# Design review of a minibinder against a Paenibacillus DUF2507 protein

The target was a DUF2507 domain-containing protein from Paenibacillus. Its site combined helices, loops and strands, with hydrophobic side chains lying among charged ones.

Target sequence: MTEPFLEKVKLSLPVGLWIENCLSSGIPAAQLIDFIHHKDFATIVSKVDDPNMDMLDRLHTATEMNDPWERAMIEGYRFKFIHIGGVKRLLKLRFQLQEHKDYSQHENRLSGLRLTSDQKDMLEERIGSQWEMVAELQTDSYSTTIQIRLKNESC

Starting binder, 72 residues: MNENEKLSYKQAYELLEKLVETPEFKKILKKKLNSPKPKGYPTPMYIEEVLDSLFDKKTLTLEEIKEAFKKN

Co-folded model of the target and the binder:
């Protein structure tokens, strides 16, 4: 049973993906915040999933958009809006899941995903404003997969 | 590579807020993105998809955005 949800920190898409990339380094959040404040990106870049991401540009974006990235890194966050391409990047950065290997896309739906309970909870926190996860039934297997789709596809 | 031709994320987002629903820009987006706005996307979500086309796929250029803005 979960408590009623209080308002979460909300981030612009590139800021949230930047946070996820930083977290992919395995460096603890407090240490990441310290590196970022000193604009000391070398250690972070050497350990992240996407070393080509421009760390300074993303910090600048967070500042311009008034996105509270420090709180997000400690407390968690939700994307303000995230399109299906962003969801795919999140899956890669956070869970190392790749399209055509771990899941497939059909129109605005991602199918065939296998996620742990913790991965589902994280994903619901990040994208649950616009996206839902629905269990899929498979006729030849006892394993279950999920589909990610927009909540408001009706009418 | 061509940094003096790029807008910041905020600048590009604000321009697209003004342009993305205009008929002239919708024609450009439809032609360049090979599909209309996906069903169920709120406008801000679609703007972020267009921004990806500007930066990652490079199917839109900064000049195209600037020219559409000048006409409005």
């Amino acid at each position: 049973m979960t408590e009623p949800f209080l308002e979460k920190v909300k981030l612009s898409l590139p800021v949230g993906l930047w946070i996820e990339n930083c977290l992919s380094s395995g460096i603890p959040a407090a240490q990441l915040i310290d590196f970022i404040h000193h604009k000391d990106f070398a250690t972070i870049v050497s350990k992240v999933d996407d070393p080509n991401m421009d760390m300074l540009d993303r910090l600048h974006t967070a500042t311009e958009m008034n996105d509270p990235w420090e709180r997000a890194m400690i407390e968690g966050y939700r994307f303000k809006f995230i399109h299906i391409g962003g969801v795919k990047r999140l899956l890669k950065l956070r869970f190392q899941l790749q399209e055509h290997k771990d899941y497939s896309q059909h129109e605005n739906r991602l199918s065939g995903l296998r996620l742990t309970s913790d991965q589902k909870d994280m994903l619901e926190e990040r994208i649950g404003s616009q996206w839902e996860m629905v269990a899929e039934l498979q006729t030849d297997s006892y394993s279950t997969t999920i589909q990610i789709r927009l909540k408001n596809e009706s009418c | 590579m061509n940094e003096n031709e790029k807008l910041s994320y905020k600048q590009a987002y604000e321009l697209l807020e003004k342009l993305v629903e205009t008929p002239e820009f919708k024609k450009i987006l439809k032609k360049k993105l090979n599909s209309p706005k996906p069903k169920g996307y709120p406008t801000p979500m679609y703007i972020e998809e267009v921004l990806d086309s500007l930066f990652d796929k490079k199917t839109l250029t900064l000049e195209e955005i600037k020219e559409a803005f000048k006409k409005n």

At the start, binder S8, Y9 and K10, where helix 1 begins, met target P14, T61, E64 and M65. Binder Y41, P42, P44 and M45 covered a patch around target F81, H83 and L150, and acidic residues on binder helix 3 reached target L13, H83 and R89.

All structures and binding effects here were computed, not measured. Each candidate was made from and compared with the reference, the best design up to that point.

1. The binder carrying M45F was predicted to underperform the reference by a wide margin. On helix 3, methionine had touched target F81, I82, H83, Q130 and L150, whereas phenylalanine lost F81 and Q130. A flexible chain probably followed this surface better than a rigid ring.

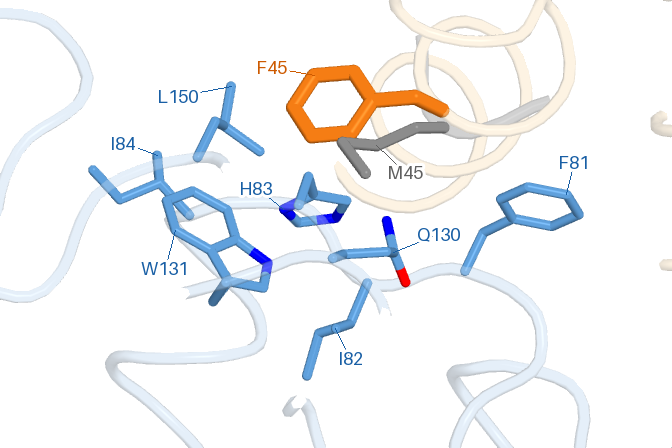
M45F near target F81, I82, H83, Q130 and L150, with the old side chain gray, the new one orange and target residues blue. In every panel, a dashed line is a polar contact in that particular model; a bond that most other predictions lack is treated as absent in the text.

2. L33M/D52E/F55Y was a large predicted gain for binding and became the reference. On helix 3, F55 had made no steady contact, but tyrosine lay against target P14, D57 and R58 and hydrogen-bonded to D57 and T61. The longer E52 kept the salt bridge to target R89, reached L13 and added a hydrogen bond to H83. Position 33, on helix 2, stayed outside the interface. Elsewhere, binder P38 met target E153 and binder E48 bonded to the target L13 backbone, while binder Y41 lost target H83 and I84. The tyrosine hydroxyl plausibly helped, though this candidate isolated no single replacement.

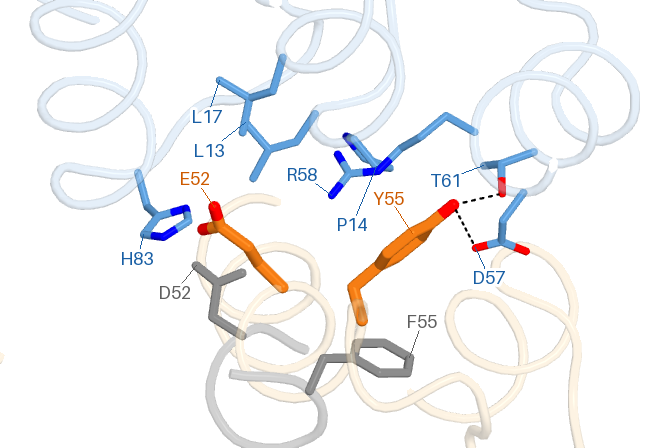
D52E and F55Y with target L13, P14, D57, R58, T61 and H83.

3. L54P appeared strongly detrimental to predicted binding. Neither residue held a target contact, but proline probably distorted helix 3 by interrupting its backbone hydrogen bonds. The newly gained contacts of binder P38 and E48 disappeared.

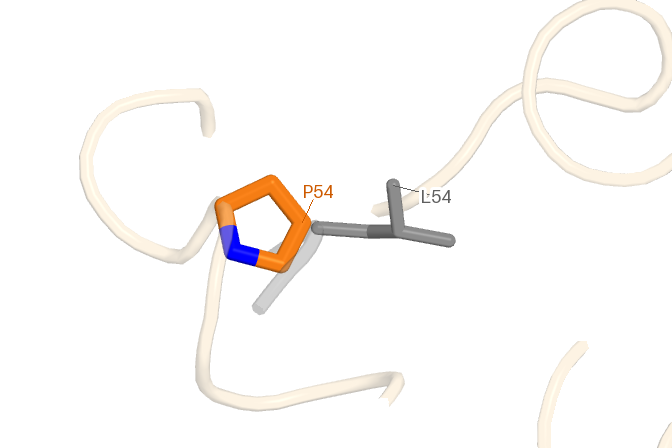
L54P, with no target residue close enough to draw.

4. With E49N, the binder fell far short of the reference in modelled binding. Both side chains rested against target H83 from helix 3, so the local contact did not explain the loss. Binder Y55 lost a hydrogen bond to target D57, suggesting that the shorter, neutral residue subtly altered how the helix sat.

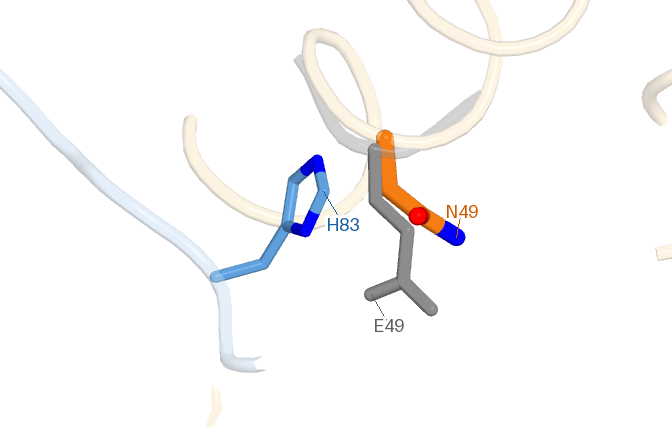
E49N beside target H83.

5. P38Y was a predicted gain for binding and was carried into the reference. The loop proline had touched target N108 and E153, while tyrosine made no lasting contact. The benefit may have come from a rearranged loop: binder P36 now met target E107, the binder K39 backbone bonded to target N108, and binder Y41 returned to target H83.

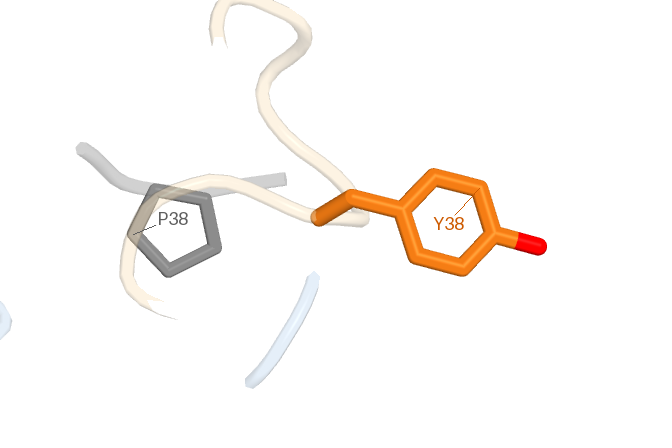
P38Y, with the old binder laid onto the new pose and no target residue close enough to draw.

6. K10L/Y41F/P44I appeared highly detrimental to computed binding. Binder K10 had leaned on target E64 and M65, and binder P44 on target F81. The binder's loop residue Y41 had touched target H83 and L150 and bonded to the I84 backbone, probably through the hydroxyl that phenylalanine lacks. The candidate could not be placed reliably, leaving the cause unresolved.

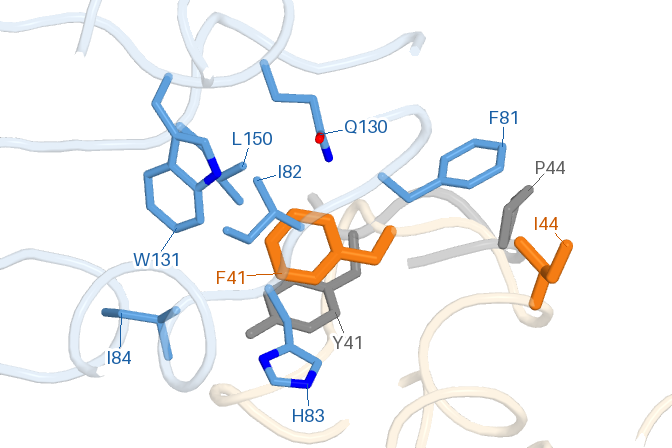
Y41F and P44I with target F81, H83, I84 and L150.

7. The E52M binder roughly matched the reference in predicted binding and was not kept. Methionine gave up the hydrogen bond to target H83 and the salt bridge to R89, but retained L13 and added P14. Binder Y55 also lost its bond to the target D57 backbone. Nonpolar contact apparently compensated for the missing polar interactions.

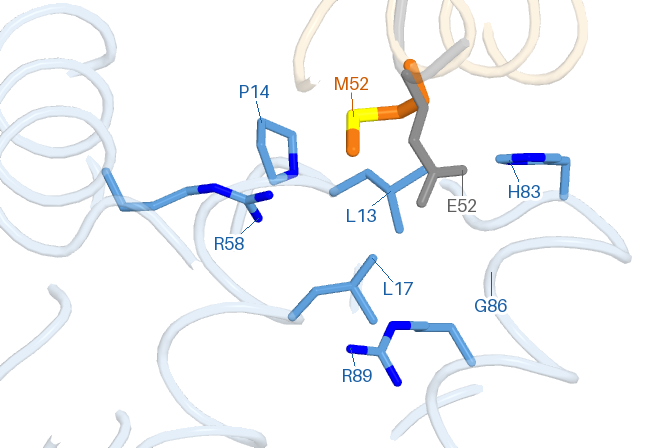
E52M among target L13, P14, H83 and R89.

8. K10E/E49R/K58M was a large predicted loss for binding. In the reference, binder K10 adjoined target E64 and M65, binder E49 touched target H83, and binder K58, in a loop, formed a salt bridge with target D54. Reversing two charges and removing another may have spoiled the electrostatic match, but no dependable structure emerged to show how.

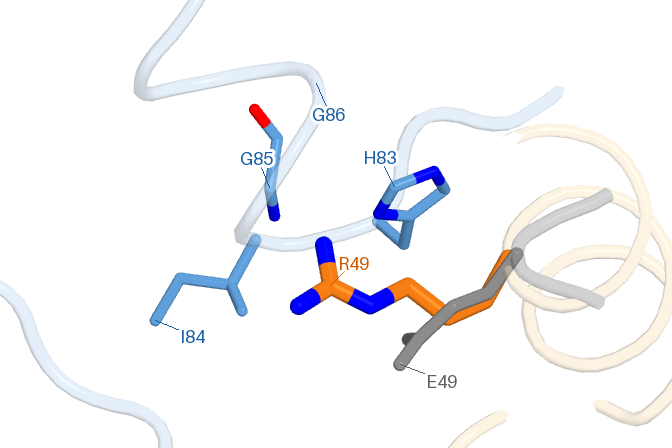
E49R laid onto the earlier design's pose, near target H83, I84, G85 and G86.

9. K39R appeared inconsequential for predicted binding. Arginine kept the loop's backbone hydrogen bond to target N108 and added salt bridges to E107 and E153. Such pairs may be worth little where water competes for them, and the reference retained lysine.

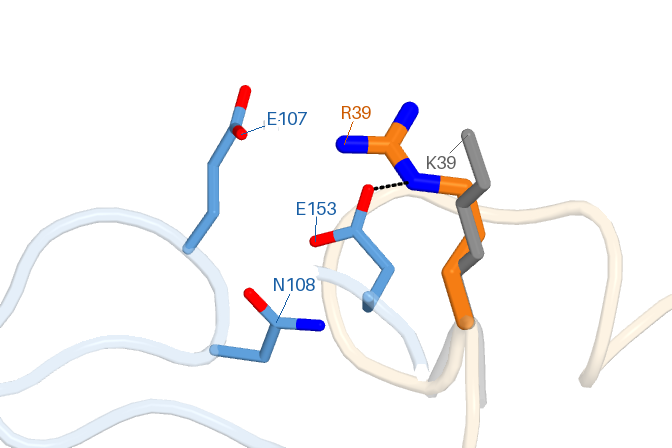
K39R with target E107, N108 and E153.

10. Carrying K39E, the binder was about level with the reference in modelled binding. The bond to target N108 survived again, and the reference stood. Since lysine, arginine and glutamate fared alike, this position seemed to contribute mainly through its backbone.

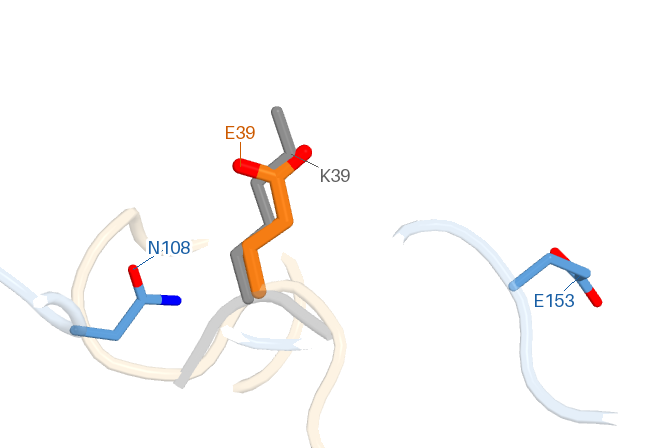
K39E with target N108 and E153.

11. Y41L/P44L/E49D was a heavy loss for computed binding. Binder L41 left target H83, I84 and L150 for N108, although binder L44 still touched target F81 and binder D49 hydrogen-bonded to target H83. Binder P36, K39 and P42 lost their contacts as well. The loop seemed to have shifted off its patch, with no one replacement clearly responsible.

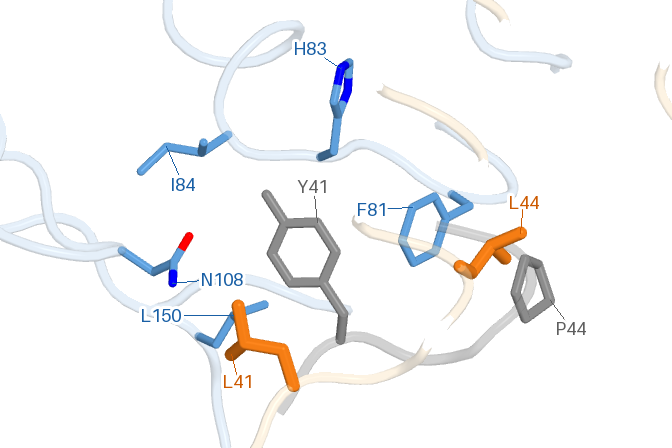
Y41L and P44L with target F81, H83, I84, N108 and L150.

12. G40L appeared to make little difference to predicted binding and was not retained. The loop glycine had only grazed target L150 and N152. Leucine settled against L150, and the binder P36 backbone gained a bond to target N108. There seemed to be room for bulk here, but little reward.

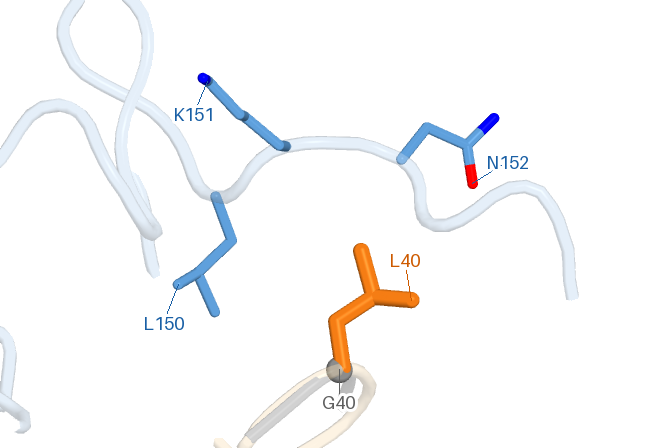
G40L near target L150, K151 and N152.

13. The E49K/E52N/Y55Q binder was predicted to underperform the reference. Binder K49 still touched target H83, while binder N52 lay against target L13 and H83 without the former polar bonds. Glutamine traded the tyrosine's ring contacts and bonds to target D57 and T61 for a hydrogen bond to target R58. The salt bridges of binder D56 and K58 also vanished, suggesting a looser end of helix 3 that could not be assigned to one replacement.

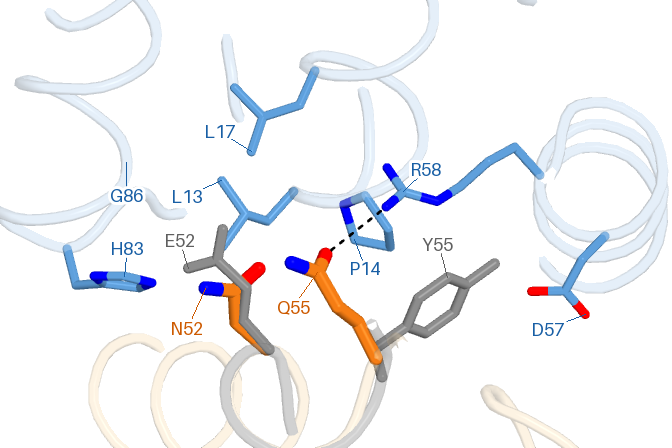
Y55Q and E52N with target L13, P14, D57, R58 and H83.

14. Y9E/M45Y/D56A was a major predicted loss for binding. Binder Y9 had rested on target P14, T61 and M65, binder M45 had covered the patch around target F81, and binder D56 had paired with target R58 and R89. Any of these interactions could have suffered, but the candidate's placement was too uncertain to tell.

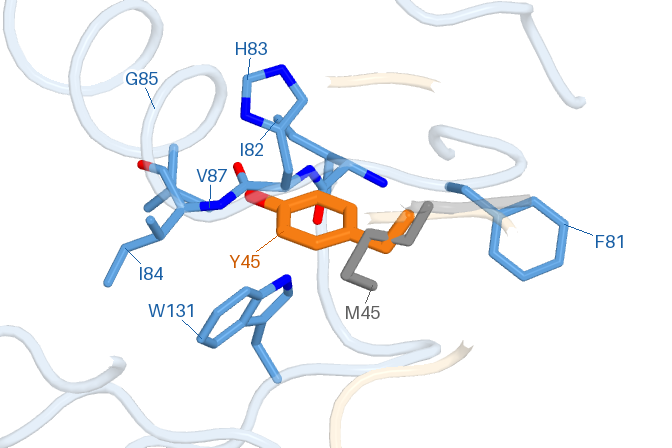
M45Y laid onto the earlier design's pose, near target F81, I82, H83 and W131.

15. E52K appeared severely detrimental to modelled binding. Like methionine, lysine touched target L13 and P14 and lacked the bonds to H83 and R89, but it also brought a positive charge close to target R58. Repulsion was therefore the likelier cause. Binder D56 lost target R89, and binder E48 and Y55 lost their bonds to the target backbone.

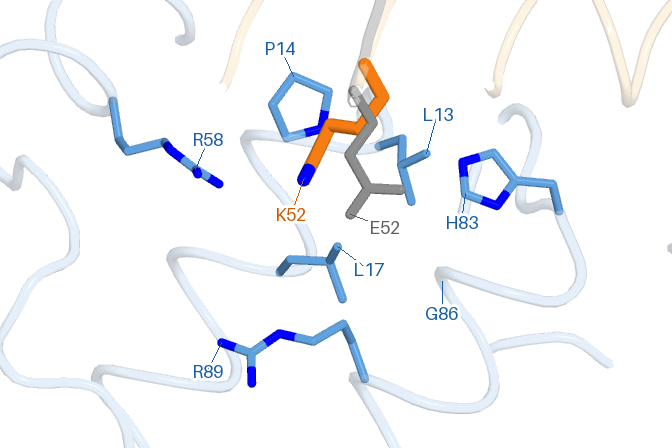
E52K among target L13, P14, R58, H83 and R89.

16. With P36K, the binder approximately equalled the reference in predicted binding. Lysine preserved the loop's contact with target E107 and added a salt bridge to it. As at position 39, an extra charge pair brought no evident benefit, and proline stayed.

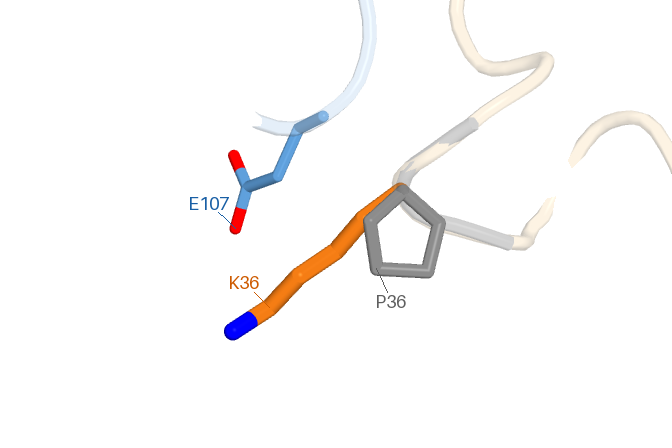
P36K beside target E107.

17. Y55H was a predicted loss for binding. Histidine kept a hydrogen bond to target D57 but lost P14, R58 and T61. Binder E52 also left target L13, and binder D56 lost its salt bridges. The smaller ring probably could not span the surface that tyrosine covered.

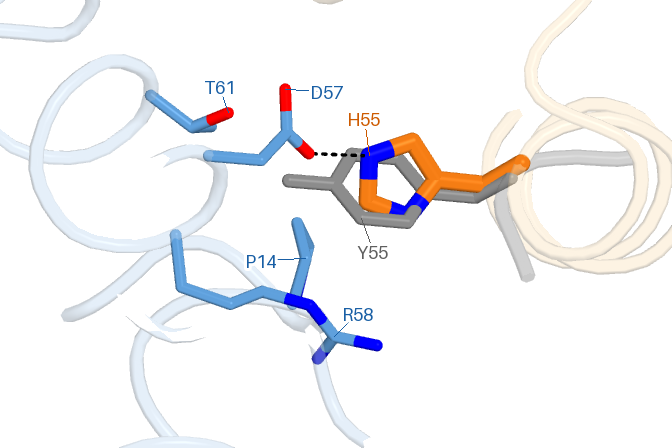
Y55H with target P14, D57, R58 and T61.

18. K10F/Y41L/E49S appeared very detrimental to computed binding. It altered the binder residues that had met target E64 and M65, target I84 and L150, and target H83. No trustworthy arrangement of the complex was obtained, so their separate effects remained unknown.

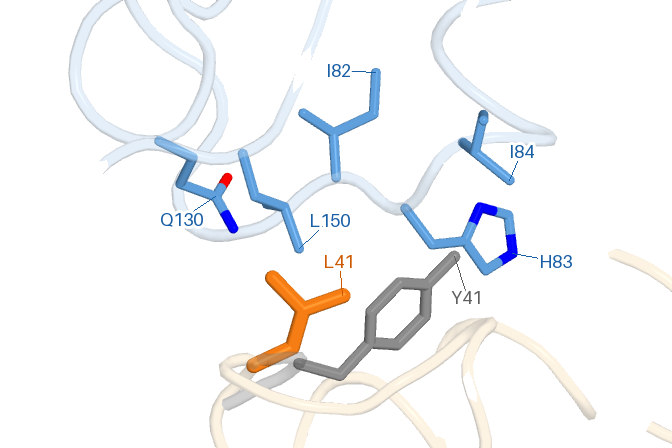
Y41L near target I82, H83, I84, Q130 and L150.

The best design was candidate 5, carrying L33M/P38Y/D52E/F55Y. It was predicted to bind far better than the start, and its interface was modelled with confidence.

Final sequence: MNENEKLSYKQAYELLEKLVETPEFKKILKKKMNSPKYKGYPTPMYIEEVLESLYDKKTLTLEEIKEAFKKN

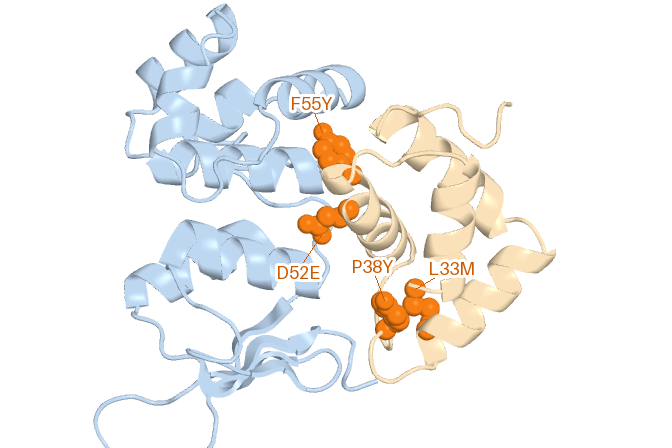
The final complex, with the target pale blue, the binder pale orange and side chains that differ from the start as orange spheres.

The predictions favored an interface carried by binder helix 3: flexible methionine at 45 against target F81, H83 and L150, glutamate at 49 beside target H83, and tyrosine at 55, offering both a ring and a hydroxyl to target P14, D57, R58 and T61. Binder position 52 accepted glutamate or methionine. Binder Y9, K10, Y41, P44, D56 and K58 seemed worth preserving, although they were changed only in combinations. In the binder's loop, tyrosine was preferred to proline at 38, while extra contacts at 36, 39 and 40 earned little. The changes to avoid were phenylalanine at 45, asparagine at 49, histidine at 55, a helix-breaking proline at 54, and positive charge at 52 near the target's arginines.